A nanobody against a probable molybdenum cofactor guanylyltransferase from Virgibacillus

Our starting design was a nanobody seated against a helix and a neighboring strand of this Virgibacillus protein. Every structure and binding outcome described here came from a prediction model, and none was measured.

The target sequence: MDTCGVILSGGKSRRMGTNKSLLKIGNQTVINRIFFELMKVTNCLSIVTHQPQLYNDLPARFVTDRYQESGPLAGIEAALYYNKADVFIITACDMPFIQYPILQYMIDNLEDYDGVVPVYQTYMHPLAAVYKKSVLEEVQKQLDKGERKVTGFFEEMNIRFIHDFHGFPRDQVERHFFNMNTPEQYEHAKTMRLV

The starting nanobody: EVQLVESGGGLVQPGGSLRLSCAASGYTFSSSVHGWYRQAPGKGREFVAAISSSGSTDYADSVKGRFTISRDNSKNTVYLQMNSLRAEDTAVYYCAAYISSDDGEAYWGQGTQVTVSS

The two are predicted to dock like this:
Amino acid sequence: MDTCGVILSGGKSRRMGTNKSLLKIGNQTVINRIFFELMKVTNCLSIVTHQPQLYNDLPARFVTDRYQESGPLAGIEAALYYNKADVFIITACDMPFIQYPILQYMIDNLEDYDGVVPVYQTYMHPLAAVYKKSVLEEVQKQLDKGERKVTGFFEEMNIRFIHDFHGFPRDQVERHFFNMNTPEQYEHAKTMRLV
Amino acid sequence: EVQLVESGGGLVQPGGSLRLSCAASGYTFSSSVHGWYRQAPGKGREFVAAISSSGSTDYADSVKGRFTISRDNSKNTVYLQMNSLRAEDTAVYYCAAYISSDDGEAYWGQGTQVTVSS
């Protein structure tokens, strides 16, 4: 199966009063960290953005939402619509420390499901998940109805929820699922940047 | 036309060293991201090392401390210095380049064989 790694560059970054994707942790921006990690598990890379000029240093295919002001679900739609891969790894800049072994683990668990969504400490992470291109039509139906919830298409699709990450070092799992949406979390991220 | 040509593979004893080179042409080398990958017989291709356009590097855990990726923009060449080689490092090694393109796909070299024989 052809796999495309996707970075949703927008979304909740505005809560921090700045473009979260361009914040630096160590010597790399958030989006560069995610790009570098995705290249370890896929040879096709795409960034969903309205401002591709901000990311001229990243050799990815840039695509833009087709559904105006419709949140991250529209970003997923654009990624699946424009790219020809069979399988899509969706990531977002609020999780700067995604880990490629965990991404590969989710890909390996895709099987005949339409997607794999991790559940960690009771939280679902649909923007750090794997979806087949087969979900595109239902995503479009939900967007046409005005649905904005990322999970809005799950009822109509065969989504596998993965709860078990005990096969990985605990600190690796904690880094993967670390969420950065506030300045305080950004300060914490700067202390976590090892590896 | 984008071209990546690996060289420097060969037969080496455990504990030995090899230096792989990847000569690149047909694109703007200085702005691209490069990686080394390997594929052992009967296995999938796996990540070895990567280097960004700014020179930032990353490594698979299995090679950290033994392998060093580098780039020379004046020669349009990416290198992989492999030290303390082990039998499990035996594989075909591929150079990859991520270049700005309409489809987002990486470009691949033909590979060079590395054999570590005890």

With residues numbered sequentially along each chain, the binder's V33, A50 and S52 covered a hydrophobic patch formed by the target's F35, F36, M39 and P59. The binder's F47 and D58 met the target's K40, and its Y37 hydrogen-bonded to the backbone of target M39. In CDR3, Y98 lay between helix and strand, while the backbones of D102, G104 and A106 bonded to the target's R61, L45 and N43, respectively. Each variant mutated the running best and was compared with it.

1. The first variant, S100F in CDR3, was favored by the calculation. Serine had only grazed the target's L58 and P59, whereas phenylalanine rested against both and reached N56 and F62. The ring probably buried surface that the small polar side chain had left open. This became the running best.

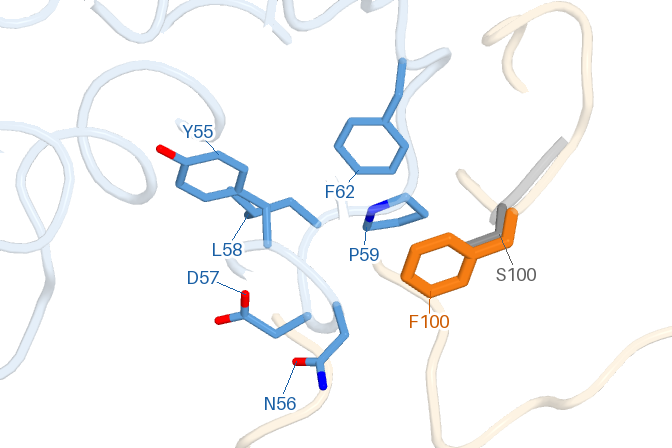
The S100F mutation beside target N56, L58, P59 and F62, with the old side chain in gray, the new one in orange and target residues in blue. These views use one predicted model apiece and draw its polar contacts as dashes; only those that persist from model to model count as bonds in the text.

2. E105N, also in CDR3, left the calculation indifferent. Glutamate had leaned on the target's C44, and the shorter, neutral asparagine just brushed N43 and C44. Neither the charge nor that contact seemed to matter much, and E105 stayed.

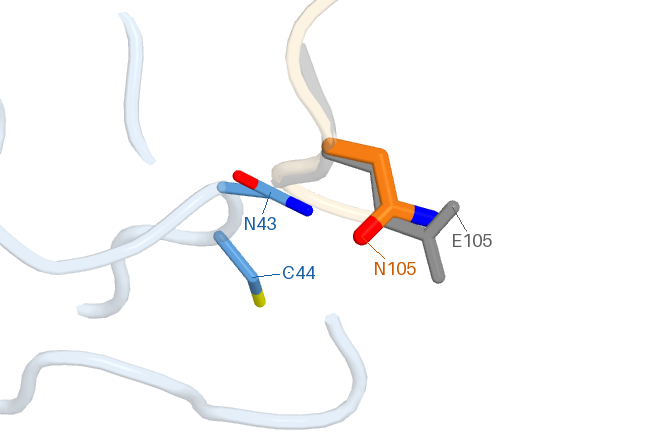
The E105N mutation with target N43 and C44.

3. The calculation favored Y98W in CDR3. Tyrosine had touched the target's M39, N43, L45 and P59 and hydrogen-bonded to the backbone of T42. Tryptophan gave up the bond but kept those neighbors and also pressed against T42 and C44, while the binder's E105 eased off C44. Filling this hollow with a broader ring apparently outweighed the lost bond, and W98 was carried forward.

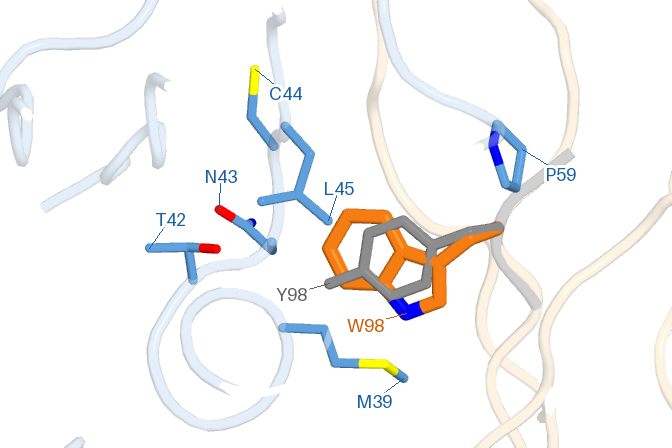
The Y98W mutation among target M39, T42, N43, C44, L45 and P59.

4. Together, the CDR3 mutations F100Y, S101V, G104R and E105Y were strongly disfavored. The model could no longer place the binder reliably, so there were no new contacts to interpret. Beforehand, F100 had covered the target loop from N56 to P59, G104 had bonded to target L45, and S101 and E105 had made only glancing contact. No single mutation could be blamed, and none was kept.

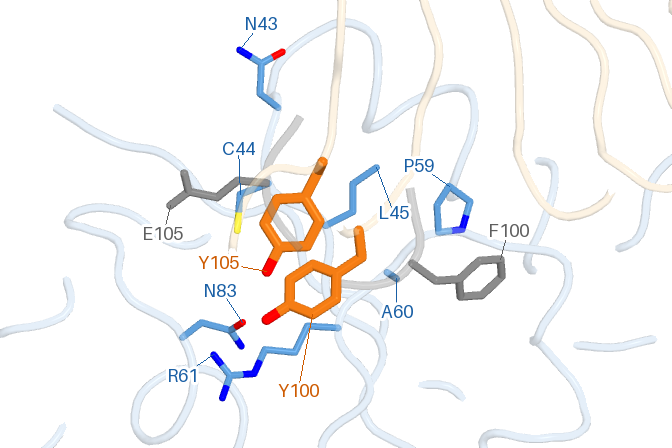
The E105Y and F100Y mutations with target N43, C44, L45, P59, A60 and R61.

5. Another CDR3 combination, W98L, G104W, E105T and A106H, was also heavily disfavored. Of the tryptophan's partners on the target, L98 retained only P59. W104 lay against target P59 and A60 without the backbone bond to L45, and T105 skimmed N43. The binder settled in a different position, loosening its contacts with target F35, M39 and N56. New hydrogen bonds from H106 to the target backbone at T42 and N43, and a salt bridge from binder D103 to target R61, evidently did not compensate. The running best stood.

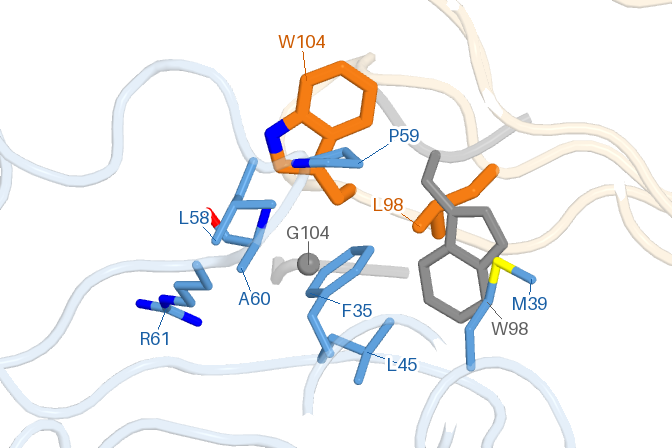
The W98L and G104W mutations near target F35, M39, L45, P59, A60 and R61.

6. A variant spanning all three CDRs, with V33Y, S56I, S101N and E105S, was favored by the calculation. Y33 met the same target residues as valine had, F35, F36, M39 and P59, now with an aromatic ring. I56 reached the target's N27 and Q28, where serine had made no lasting contact. N101 lost a faint touch on target A60 and R61, and S105 remained peripheral. Elsewhere, target F36 traded the binder's S52 for A50 and D58, and W98 drew away from target P59. Fuller coverage at 33 and 56 was a plausible explanation, though the contributions could not be separated. All four mutations entered the running best.

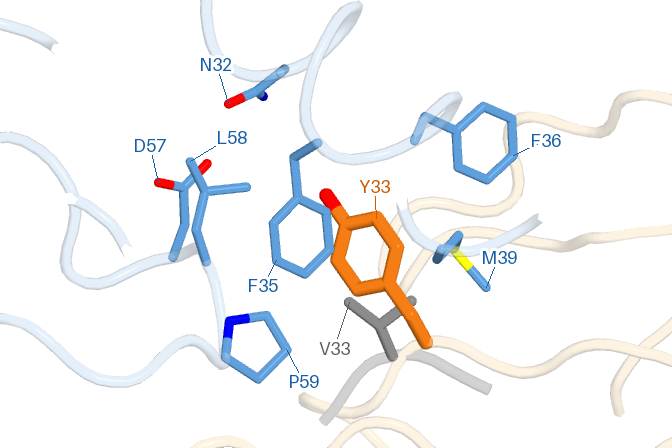
The V33Y mutation with target F35, F36, M39 and P59.

7. D58G in CDR2 was neither favored nor disfavored. Aspartate had touched the target's F36 and formed a salt bridge with K40, but it also sat near the negative E37. Glycine removed attraction and repulsion alike, and the binder's S52 regained F36. These effects may have canceled, and D58 was retained.

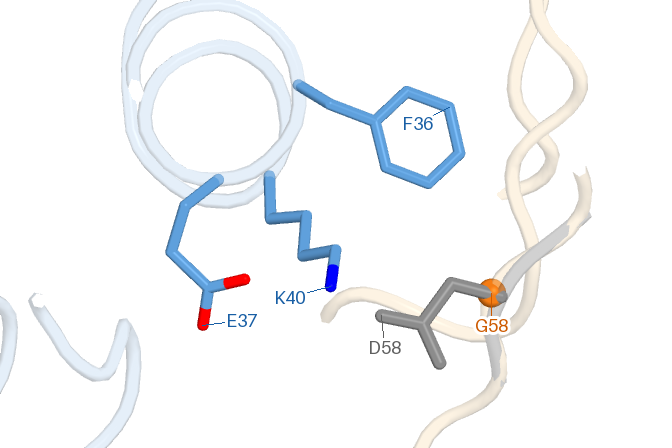
The D58G mutation beside target F36, E37 and K40.

8. G104V, alone in CDR3, was disfavored by the calculation. Valine contacted the target's A60 and R61, but glycine's backbone bond to L45 disappeared. The binder's W98 also slipped off target T42, N43 and C44 and onto P59. A side chain here probably prevented the loop from lying close along the strand, which would also fit the variants containing R104 and W104. Glycine stayed.

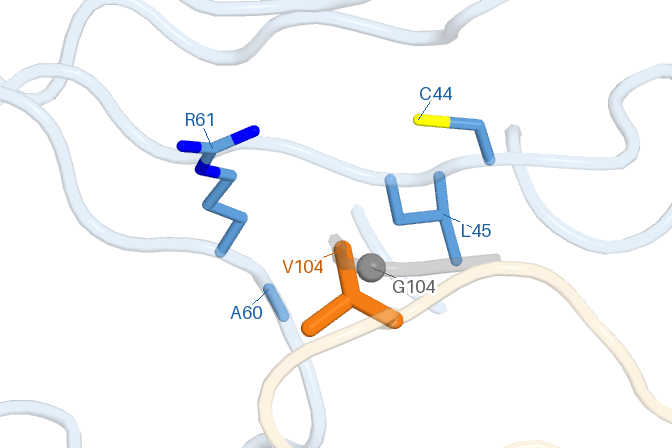
The G104V mutation with target C44, L45, A60 and R61.

9. The calculation disfavored D58E in CDR2 combined with D102T, G104Y and S105G in CDR3. E58 reproduced aspartate's contacts, and G105 was as marginal as serine. T102 and Y104, however, lost the backbone bonds to the target's R61 and L45 and found no stable partners. Replacing G104 was a likely contributor, given the valine result, but this variant did not isolate it. The set was dropped.

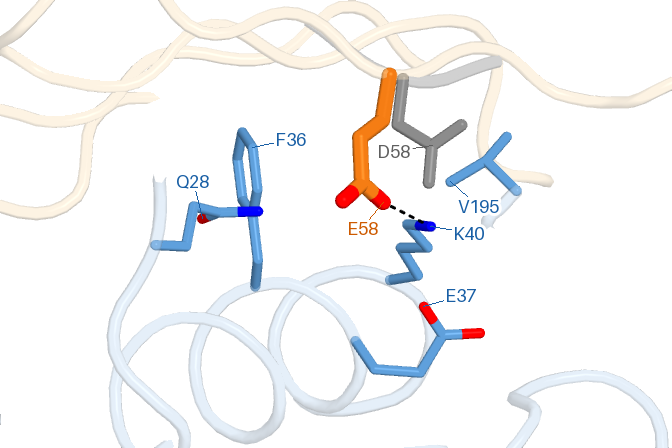
The D58E mutation near target F36, E37 and K40.

10. With F100M in CDR3, the calculation showed no preference. Methionine covered the same target stretch, N56 through P59. The binder's W98 regained target P59, while its D102 lost the bond to R61. A sizeable hydrophobic side chain seemed sufficient, aromatic or not, and F100 remained.

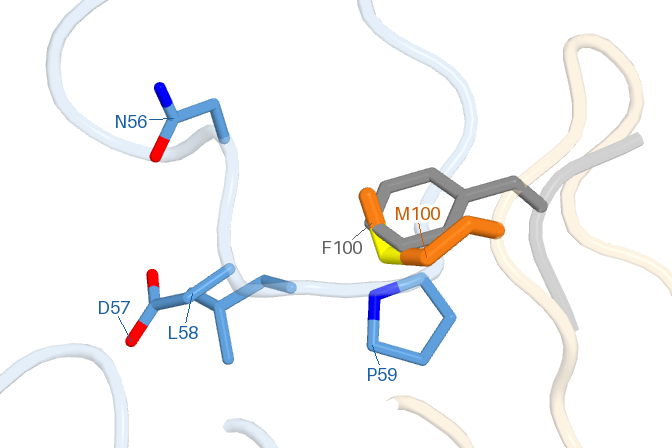
The F100M mutation against target N56, D57, L58 and P59.

11. Y33G in CDR1 was strongly disfavored. Glycine kept none of tyrosine's contacts with the target's F35, F36, M39 and P59. The binder moved on the surface, and its D102 let go of target R61. Covering this hydrophobic patch appeared to anchor the whole arrangement, so Y33 stayed.

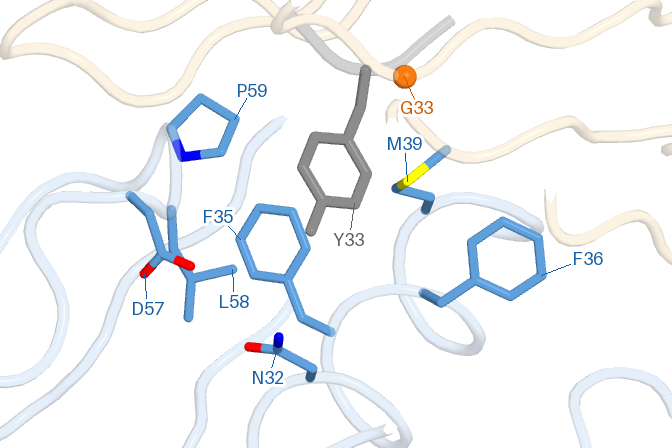
The Y33G mutation facing target F35, F36, M39 and P59.

12. Next door in CDR1, H34Y made no real difference to the calculation. Both rings only grazed the target's M39, suggesting that this position lay largely outside the interface. Histidine was kept.

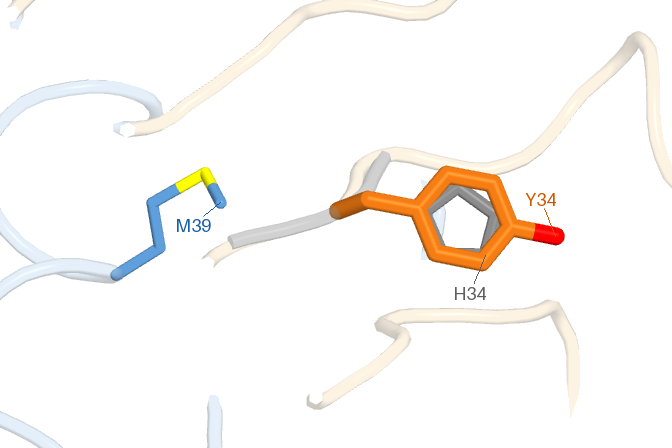
The H34Y mutation with target M39.

13. S105R in CDR3 came out level with the running best. Where serine had brushed the target's N43 and C44, arginine lay against C44, formed a salt bridge with D2 and hydrogen-bonded to the backbone of K84. The contacts did not explain the tie, although exposed polar bonds often barely repay the cost of displacing water. S105 remained.

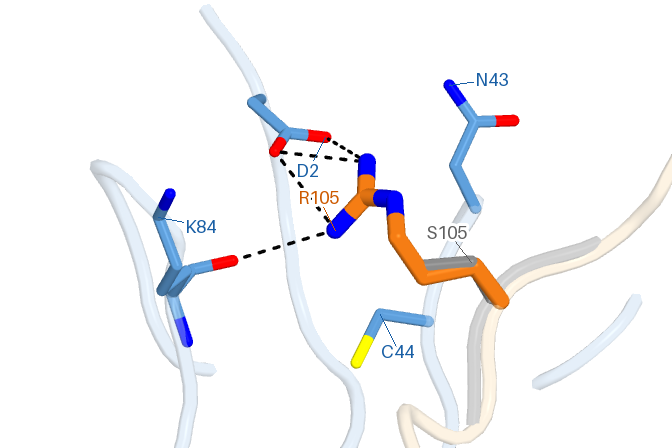
The S105R mutation with target D2, N43, C44 and K84.

14. The calculation was indifferent to D102N in CDR3. Both residues bonded to the target's R61 through their own backbone, so the negative charge seemed dispensable. The mutation was not adopted.

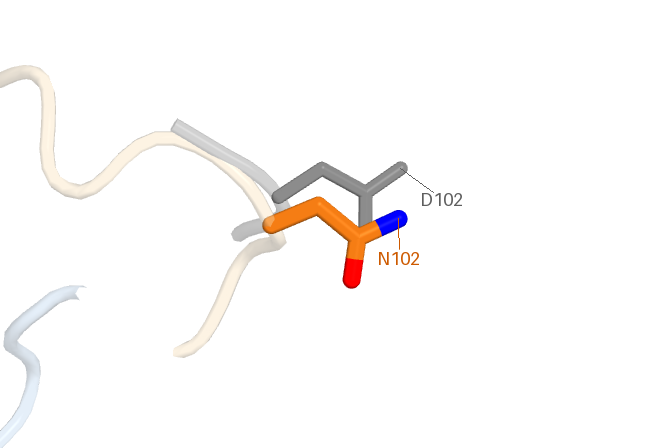
The D102N mutation, with no target residue close enough to be drawn.

15. S31R in CDR1 was likewise neutral in the calculation. Serine had skimmed the target's P59, while arginine hydrogen-bonded to the backbone of N56, and the binder's W98 recovered P59. An added bond at the rim again brought no predicted gain, and serine stayed.

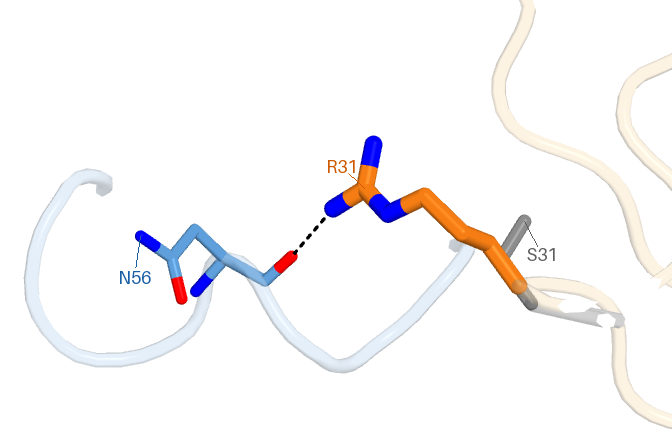
The S31R mutation beside target N56.

The best design overall was variant 6, carrying V33Y, S56I, Y98W, S100F, S101N and E105S. The calculation strongly favored it over the start and modelled its interface with confidence.

Its sequence: EVQLVESGGGLVQPGGSLRLSCAASGYTFSSSYHGWYRQAPGKGREFVAAISSSGITDYADSVKGRFTISRDNSKNTVYLQMNSLRAEDTAVYYCAAWIFNDDGSAYWGQGTQVTVSS

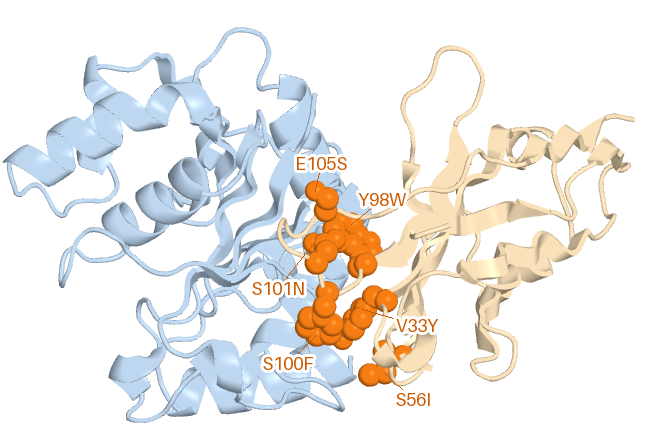
The final complex, with the target in pale blue, the binder in pale orange and side chains that differ from the start as orange spheres.

For this target, the predictions favored hydrophobic coverage combined with a close backbone fit. Binder position 33 needed a side chain over the target's F35, F36, M39 and P59, with tyrosine in the best design. Position 98 preferred tryptophan between target M39 and L45, and position 100 suited phenylalanine or methionine against the N56 to P59 loop. Isoleucine at 56 extended the interface to target N27 and Q28, though it was never tested alone. Glycine at 104 allowed backbone pairing with target L45, alongside the bond from binder A106 to target N43. The changes to avoid were stripping the side chain from 33 and adding one at 104, since every variant that replaced G104 was disfavored. Single mutations altering charge or polar contacts at binder positions 31, 58, 102 and 105 left predicted binding about the same.